The target is a PLD phosphodiesterase domain-containing protein from a Euryarchaeota archaeon.

Target sequence: MGLLLIDNEYLPHLKALIETAKSNIDISTFKAEMTHKPRGTALYNFWLQIIEKLKQGIKVRLLLNWHADRRSVAKTNLYVMQQMKQRGADVRFLRNNRCCHAKFVIVDRKKAIIGSHNLSVRSCHNNFEISYILEDQQAIERLQSVFEHSFYDAQKY

Starting nanobody, numbered sequentially along the chain: QVQLVESGGGLVQAGGSLRLSCAASGSGFSIDAMGWYRQAPGKQREVVATSKVSGKTRYADSVKGRFTISRDNDKNTVDLQMNNLKPEDTADYYCRAFIKPIGEPEQAYWGQGTQVTVSS

The two are predicted to dock like this:
Amino acid sequence: MGLLLIDNEYLPHLKALIETAKSNIDISTFKAEMTHKPRGTALYNFWLQIIEKLKQGIKVRLLLNWHADRRSVAKTNLYVMQQMKQRGADVRFLRNNRCCHAKFVIVDRKKAIIGSHNLSVRSCHNNFEISYILEDQQAIERLQSVFEHSFYDAQKY
Amino acid sequence: QVQLVESGGGLVQAGGSLRLSCAASGSGFSIDAMGWYRQAPGKQREVVATSKVSGKTRYADSVKGRFTISRDNDKNTVDLQMNNLKPEDTADYYCRAFIKPIGEPEQAYWGQGTQVTVSS
């Protein structure tokens, strides 16, 4: 069926999923950190893993929300956006009043994790969070379609 | 300022061979990954082959066994030997490199491209 990921179980399983990628990685998240702050090492290494996939020629698409009203989130997300763009990821963000609050990762259009976890130190280590590894093909195909439509209309960074 | 310059493209009949070459010019930088990508008319750009400075290579499934990537770390060049070419290999071929200039963050760079046409 699938696997529930509670709290600090998320990041190790996400990193294992990313390791399997052979063609595509699609990421949607509200908040993304790449930081040397305490307990940030595992998340920093996640982004290094994404960079390695880019160097292997794997296509990476990153959809983040950027709102001027959320200055601290915007600064955090902007740093990740810059780092990923510099290495060839397709990075886009939603403008306007719509919040991109959906948090999921799709690998090779066939495997996905969706849930409450942001790619942030608090979500991966502090907060009460639940995510789920999707194995239902129909659900994954629908999630992929949602990502395609949202990403197509998003603003290029 | 670093530039990537491709050469070796051209017209070839199906079943033929071509060798592409890419050189990174300039100084004051290091290069981790280099590789070849291609874009056919009306298609998205796709990876063909990559080579890490360590020598580790990766190929797209569609070219395995026909294409060979090779790299000269001293000259900062990467070559793509393309054998048993098919009309489906017709595309603009682009060199890419992940380059870290001294005092600057690592970035991905593209060459200007070289055209490969495989006639039936």

All structures and binding effects here are computed estimates, not measurements.

## Candidate 1

Q: What does R58E do in the nanobody's CDR2?

A: It is predicted to bind worse than its parent, the starting design. Arg58 rests against target Gln56, and with the shorter, acidic glutamate no reliable pose emerges. Either reach or charge may matter.

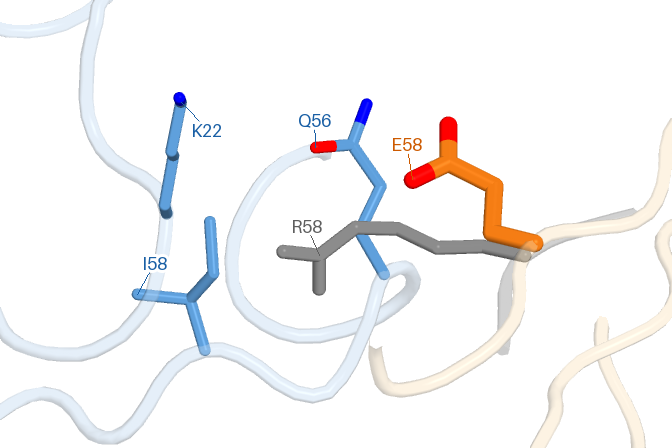
R58E near target Lys22, Gln56 and Ile58, with the old side chain gray, the new orange and the target blue. Dashes in these pictures mark polar contacts in a single prediction; the text goes by what most predictions agree on, which may be fewer bonds.

## Candidate 2

Q: How do R96D, F98Q, P105A and Q107P fare together in CDR3?

A: Predicted binding is reduced. In the parent, Arg96 grazes target Leu54, Arg87 and Gly88, Phe98 lies against target Lys55 and Arg87, and Pro105 and Gln107 meet target Gln86. The candidate has no dependable pose, and no single mutation can be blamed.

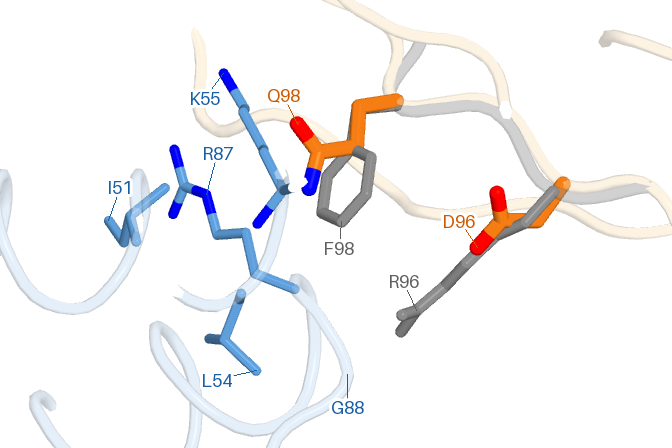
F98Q and R96D overlaid on the parent's pose, near target Leu54, Lys55 and Arg87.

## Candidate 3

Q: What follows from K52E in CDR2?

A: The candidate scores above the parent and replaces it. A salt bridge to target Glu52 gives way to a like-charge pairing, so local chemistry does not explain the gain. Shifts elsewhere might: binder Arg96 now hydrogen-bonds to the backbone of target Leu54 and Lys55, and binder Asp32 no longer crowds target Glu52.

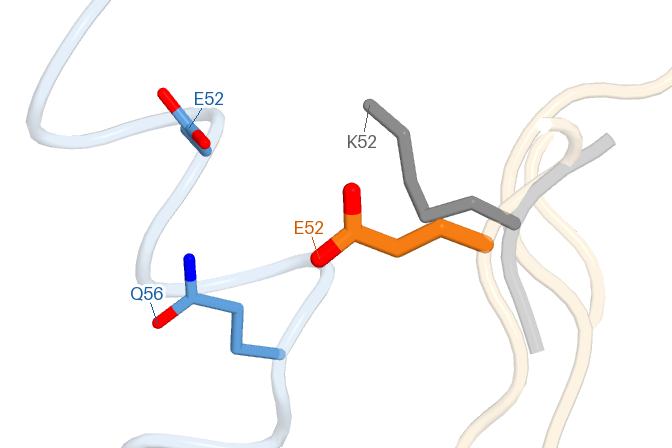
K52E beside target Glu52 and Gln56.

## Candidate 4

Q: What happens with R96Q and F98Y in CDR3?

A: Predicted binding falls sharply, with no trustworthy pose. Glutamine is shorter than arginine and uncharged, so it may not sustain Arg96's bonds to the target backbone. Tyrosine adds a hydroxyl to the ring lying against target Leu54, Lys55 and Arg87. This pair cannot separate the two effects.

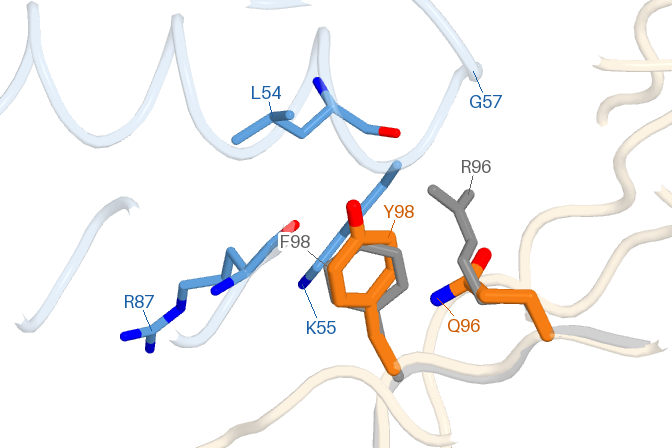
F98Y and R96Q overlaid on the parent's pose, near target Leu54, Lys55 and Arg87.

## Candidate 5

Q: How does the combination D32N, R58Y, R96K and A108S compare?

A: It scores far below the parent and cannot be placed confidently. Asparagine removes the charge that CDR1 Asp32 pairs with target Lys55, and lysine lacks Arg96's branched hydrogen-bonding tip. Arg58's contact with target Gln56 and Ala108's with target Gln86 and Arg87 are also at stake.

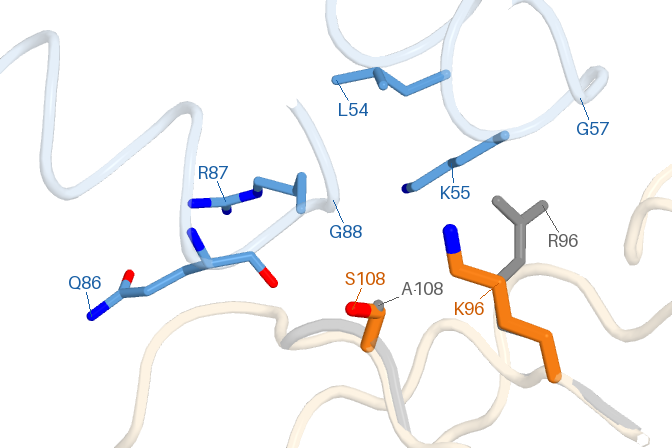
R96K and A108S overlaid on the parent's pose, near target Leu54, Lys55, Gln86 and Arg87.

## Candidate 6

Q: What about E52R and R58N in CDR2, with Q107R and A108L in CDR3?

A: Together they are predicted to diminish binding. Arg52 forms a salt bridge with target Glu52 but also approaches positive target Lys55, while the shorter Asn58 only brushes target Gln56. Both changes could contribute. Arg107 and Leu108 retain their predecessors' contacts.

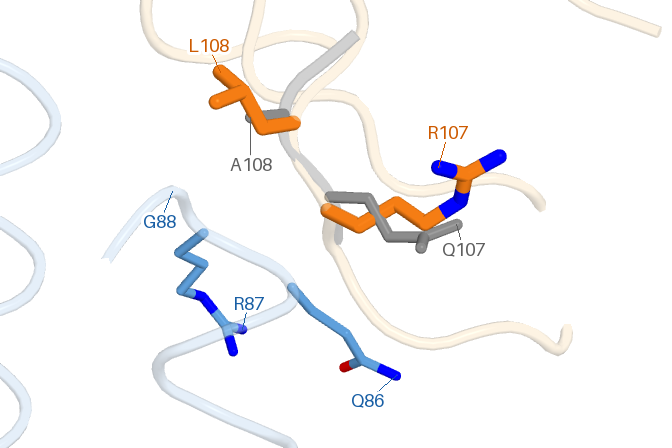
A108L and Q107R beside target Gln86, Arg87 and Gly88.

## Candidate 7

Q: What comes of A33V in CDR1, with I102E, P105D and A108V in CDR3?

A: Predicted binding is improved, making this the parent. Asp105 hydrogen-bonds to target Gln83, replacing proline's contact with target Gln86. Both valines keep the alanines' contacts with more bulk, and position 102 still has no steady partner. Framework Tyr37 and Arg45 also engage target Gly57 and Lys59, respectively. The credit cannot be divided.

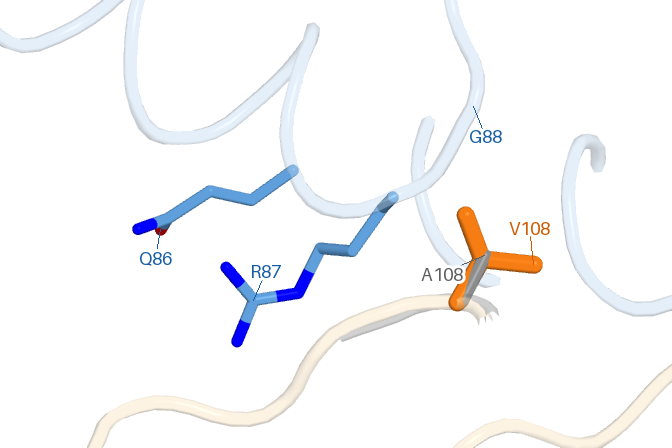
A108V beside target Gln86, Arg87 and Gly88.

## Candidate 8

Q: How do E52K and V108S affect the design?

A: It is predicted to bind better and becomes the parent. Binder Glu52 had no stable contact by this stage, whereas lysine restores the salt bridge to target Glu52. Ser108, like valine, bonds backbone to backbone with target Gln86 and touches target Arg87. Binder Arg96 shifts its hydrogen bond from the backbone of target Lys55 to that of Arg87. Either mutation could be responsible.

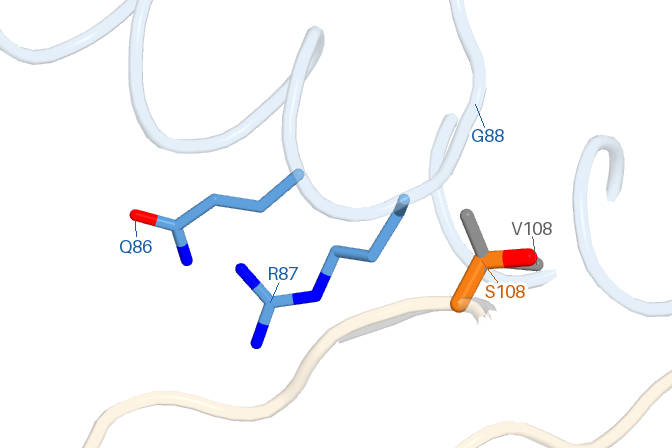
V108S beside target Gln86, Arg87 and Gly88.

## Candidate 9

Q: Where do V33P, R58Y, R96K and S108D leave the design?

A: It is predicted to bind much worse, with no credible pose. Proline constrains CDR1 beside target Lys55, and aspartate brings charge to the backbone pairing with target Gln86. Both arginines are replaced as in candidate 5, a possible shared cause.

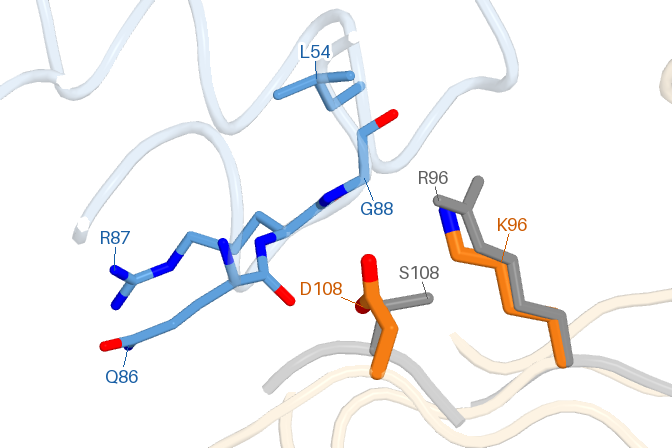
S108D and R96K overlaid on the parent's pose, near target Leu54, Gln86 and Arg87.

## Candidate 10

Q: What is the effect of T50R in CDR2 with S108L?

A: Predicted binding is greatly reduced. Thr50 hardly reaches target Lys55, whereas arginine touches target Gln56 and hydrogen-bonds to its backbone. Leu108 keeps serine's contacts. However, binder Arg45, Val47 and Arg58 lose their contacts with target Lys59, Gly57 and Gln56, suggesting that the added bulk displaces this side of the interface.

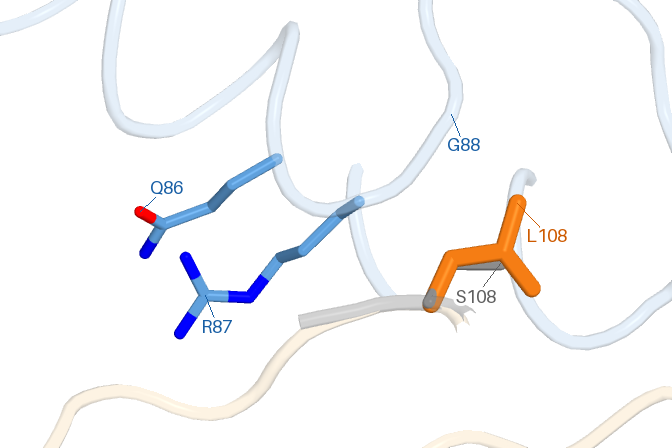
S108L beside target Gln86, Arg87 and Gly88.

## Candidate 11

Q: What does F98Y do alone?

A: Predicted binding is essentially unchanged, and the parent stays. The ring still lies against target Lys55 and Arg87, and new hydrogen bonds to the backbone of target Leu54 and Arg87 bring no net gain. This points to R96Q as the likelier problem in candidate 4, although that had a different parent.

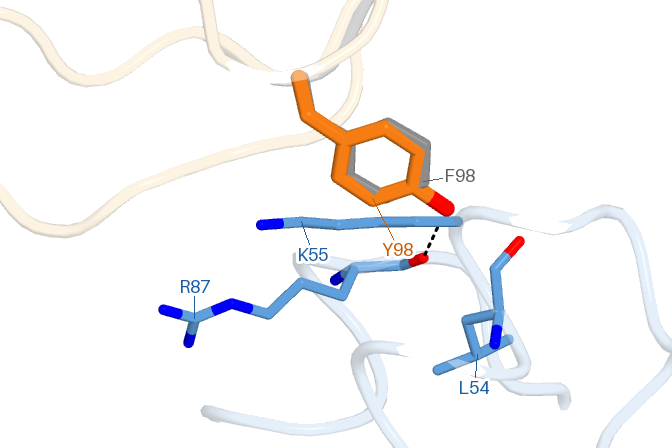
F98Y beside target Leu54, Lys55 and Arg87.

## Candidate 12

Q: How do F98W and D105Y fare?

A: They score well below the parent. Trp98 keeps phenylalanine's contacts, but Tyr105 gives up the bond to target Gln83 and only skims Gln86. Binder Arg96 and Glu106 lose their polar links to target Arg87, and Ser108 loses its backbone bond. The larger rings may unseat CDR3.

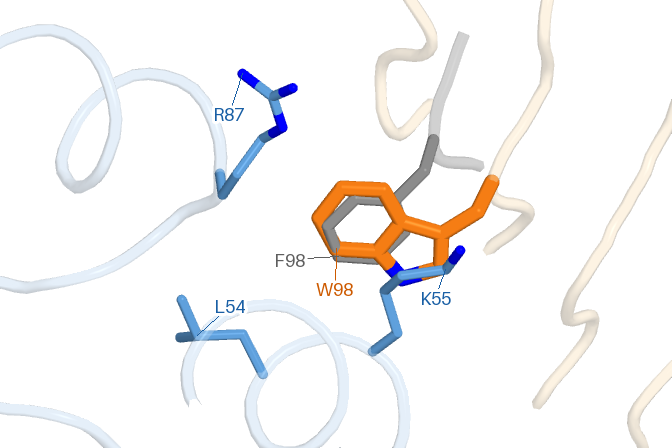
F98W beside target Leu54, Lys55 and Arg87.

## Candidate 13

Q: What does V33G do in CDR1?

A: It is predicted to diminish binding greatly, and the pose becomes uncertain. Glycine has no side chain to set against target Lys55 and may also loosen the loop. Alanine and valine both supplied that contact.

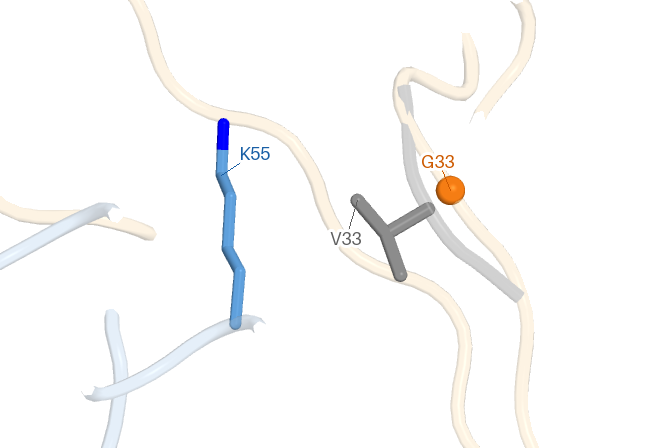
V33G overlaid on the parent's pose, beside target Lys55.

## Candidate 14

Q: How does S108A compare?

A: It scores below the parent. Alanine keeps the backbone bond to target Gln86 and the contact with Arg87, so direct contacts do not explain the loss. Binder Arg96 switches from the backbone of target Arg87 back to that of Lys55, hinting that serine's hydroxyl influences its neighbors.

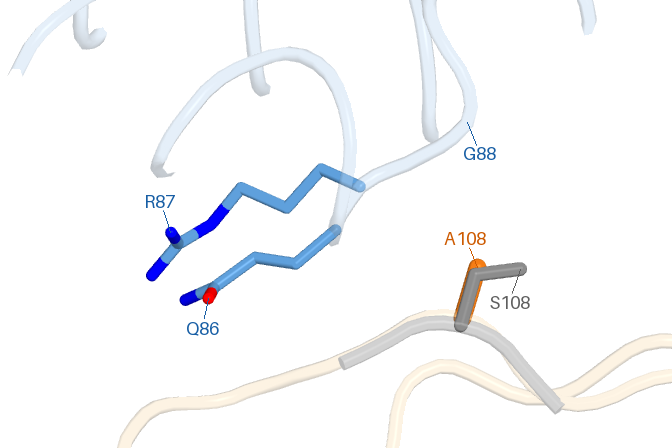
S108A beside target Gln86, Arg87 and Gly88.

## Candidate 15

Q: What follows from E106R in CDR3?

A: Predicted binding drops steeply, leaving no reliable pose. Glu106 forms salt bridges with target Lys55 and Arg87, and its backbone bonds to target Gln86. Arginine presumably turns attraction to those two positive residues into repulsion.

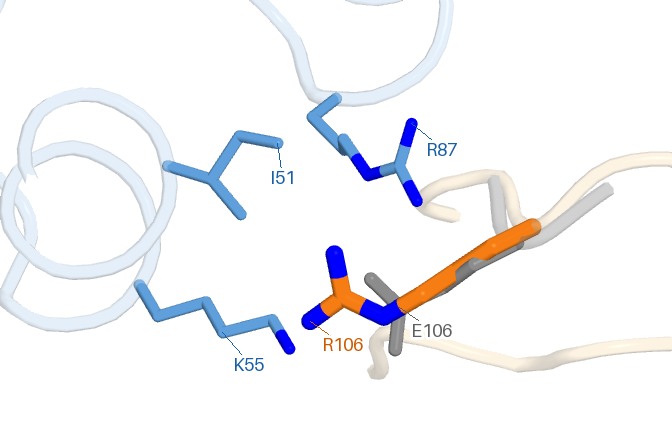
E106R overlaid on the parent's pose, near target Ile51, Lys55 and Arg87.

## Candidate 16

Q: What happens with R96Y alone?

A: The candidate is predicted to bind far worse and finds no convincing pose. A rigid ring probably cannot reproduce arginine's hydrogen bond to the backbone of target Arg87. Every candidate replacing Arg96 scores below its parent, though only this one isolates the position.

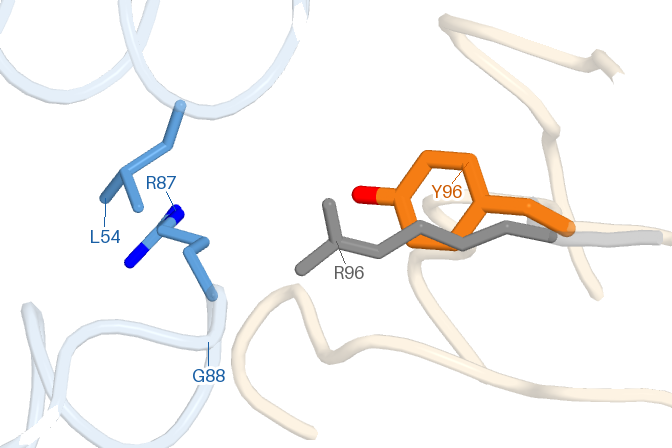
R96Y overlaid on the parent's pose, near target Leu54, Arg87 and Gly88.

## Candidate 17

Q: How do D32T and K52Y perform together?

A: Predicted binding is reduced. Thr32 hydrogen-bonds to target Lys55, and Tyr52 touches and hydrogen-bonds to target Glu52. These neutral contacts replace two salt bridges and apparently do not compensate, even with Asp32's like-charge pairing with target Glu52 removed.

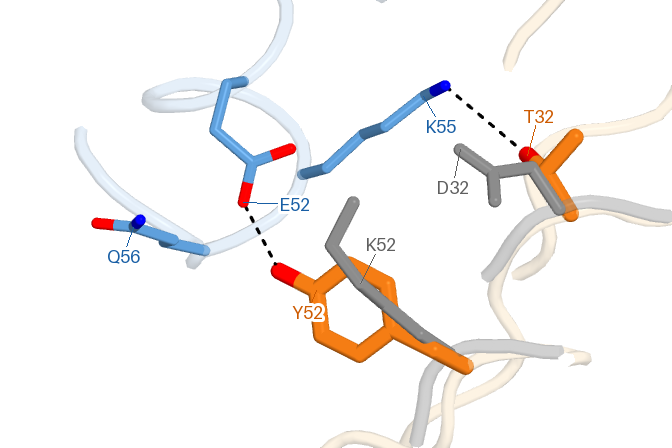
K52Y and D32T beside target Glu52, Lys55 and Gln56.

## The final design

Candidate 8 is the best overall, with a confidently modelled interface and far better predicted binding than the start. It carries A33V, I102E, P105D and A108S, with position 52 back to lysine.

Final sequence: QVQLVESGGGLVQAGGSLRLSCAASGSGFSIDVMGWYRQAPGKQREVVATSKVSGKTRYADSVKGRFTISRDNDKNTVDLQMNNLKPEDTADYYCRAFIKPEGEDEQSYWGQGTQVTVSS

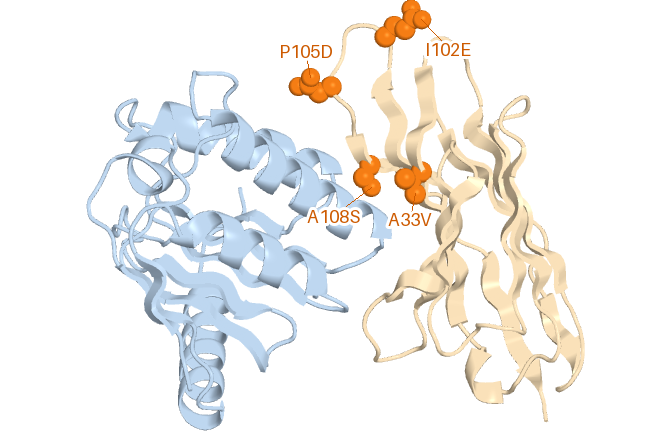
The final complex, with the target pale blue, the binder pale orange and side chains that differ from the start as orange spheres.

## What this target wants

The predictions favor a binder built around target Lys55 and Arg87. Acidic Glu106 pairs with both, Asp32 pairs with Lys55, phenylalanine or tyrosine at 98 lies against both, and a small nonpolar residue at 33 touches Lys55. Arg96 appears to supply an important hydrogen bond to the target backbone.

Around this core, Ser108 is preferred to alanine at the backbone pairing with target Gln86, Asp105 reaches target Gln83, and Arg58 meets target Gln56. The framework contacts target Gly57 and Lys59. Lys52 complements target Glu52, although glutamate scored higher there in the starting background.

The predictions argue against positive charge at 106, glycine at 33, glutamate at 58 and replacing Arg96. They also disfavor bulky pairs at 50 and 108 or at 98 and 105, though those mutations were judged jointly.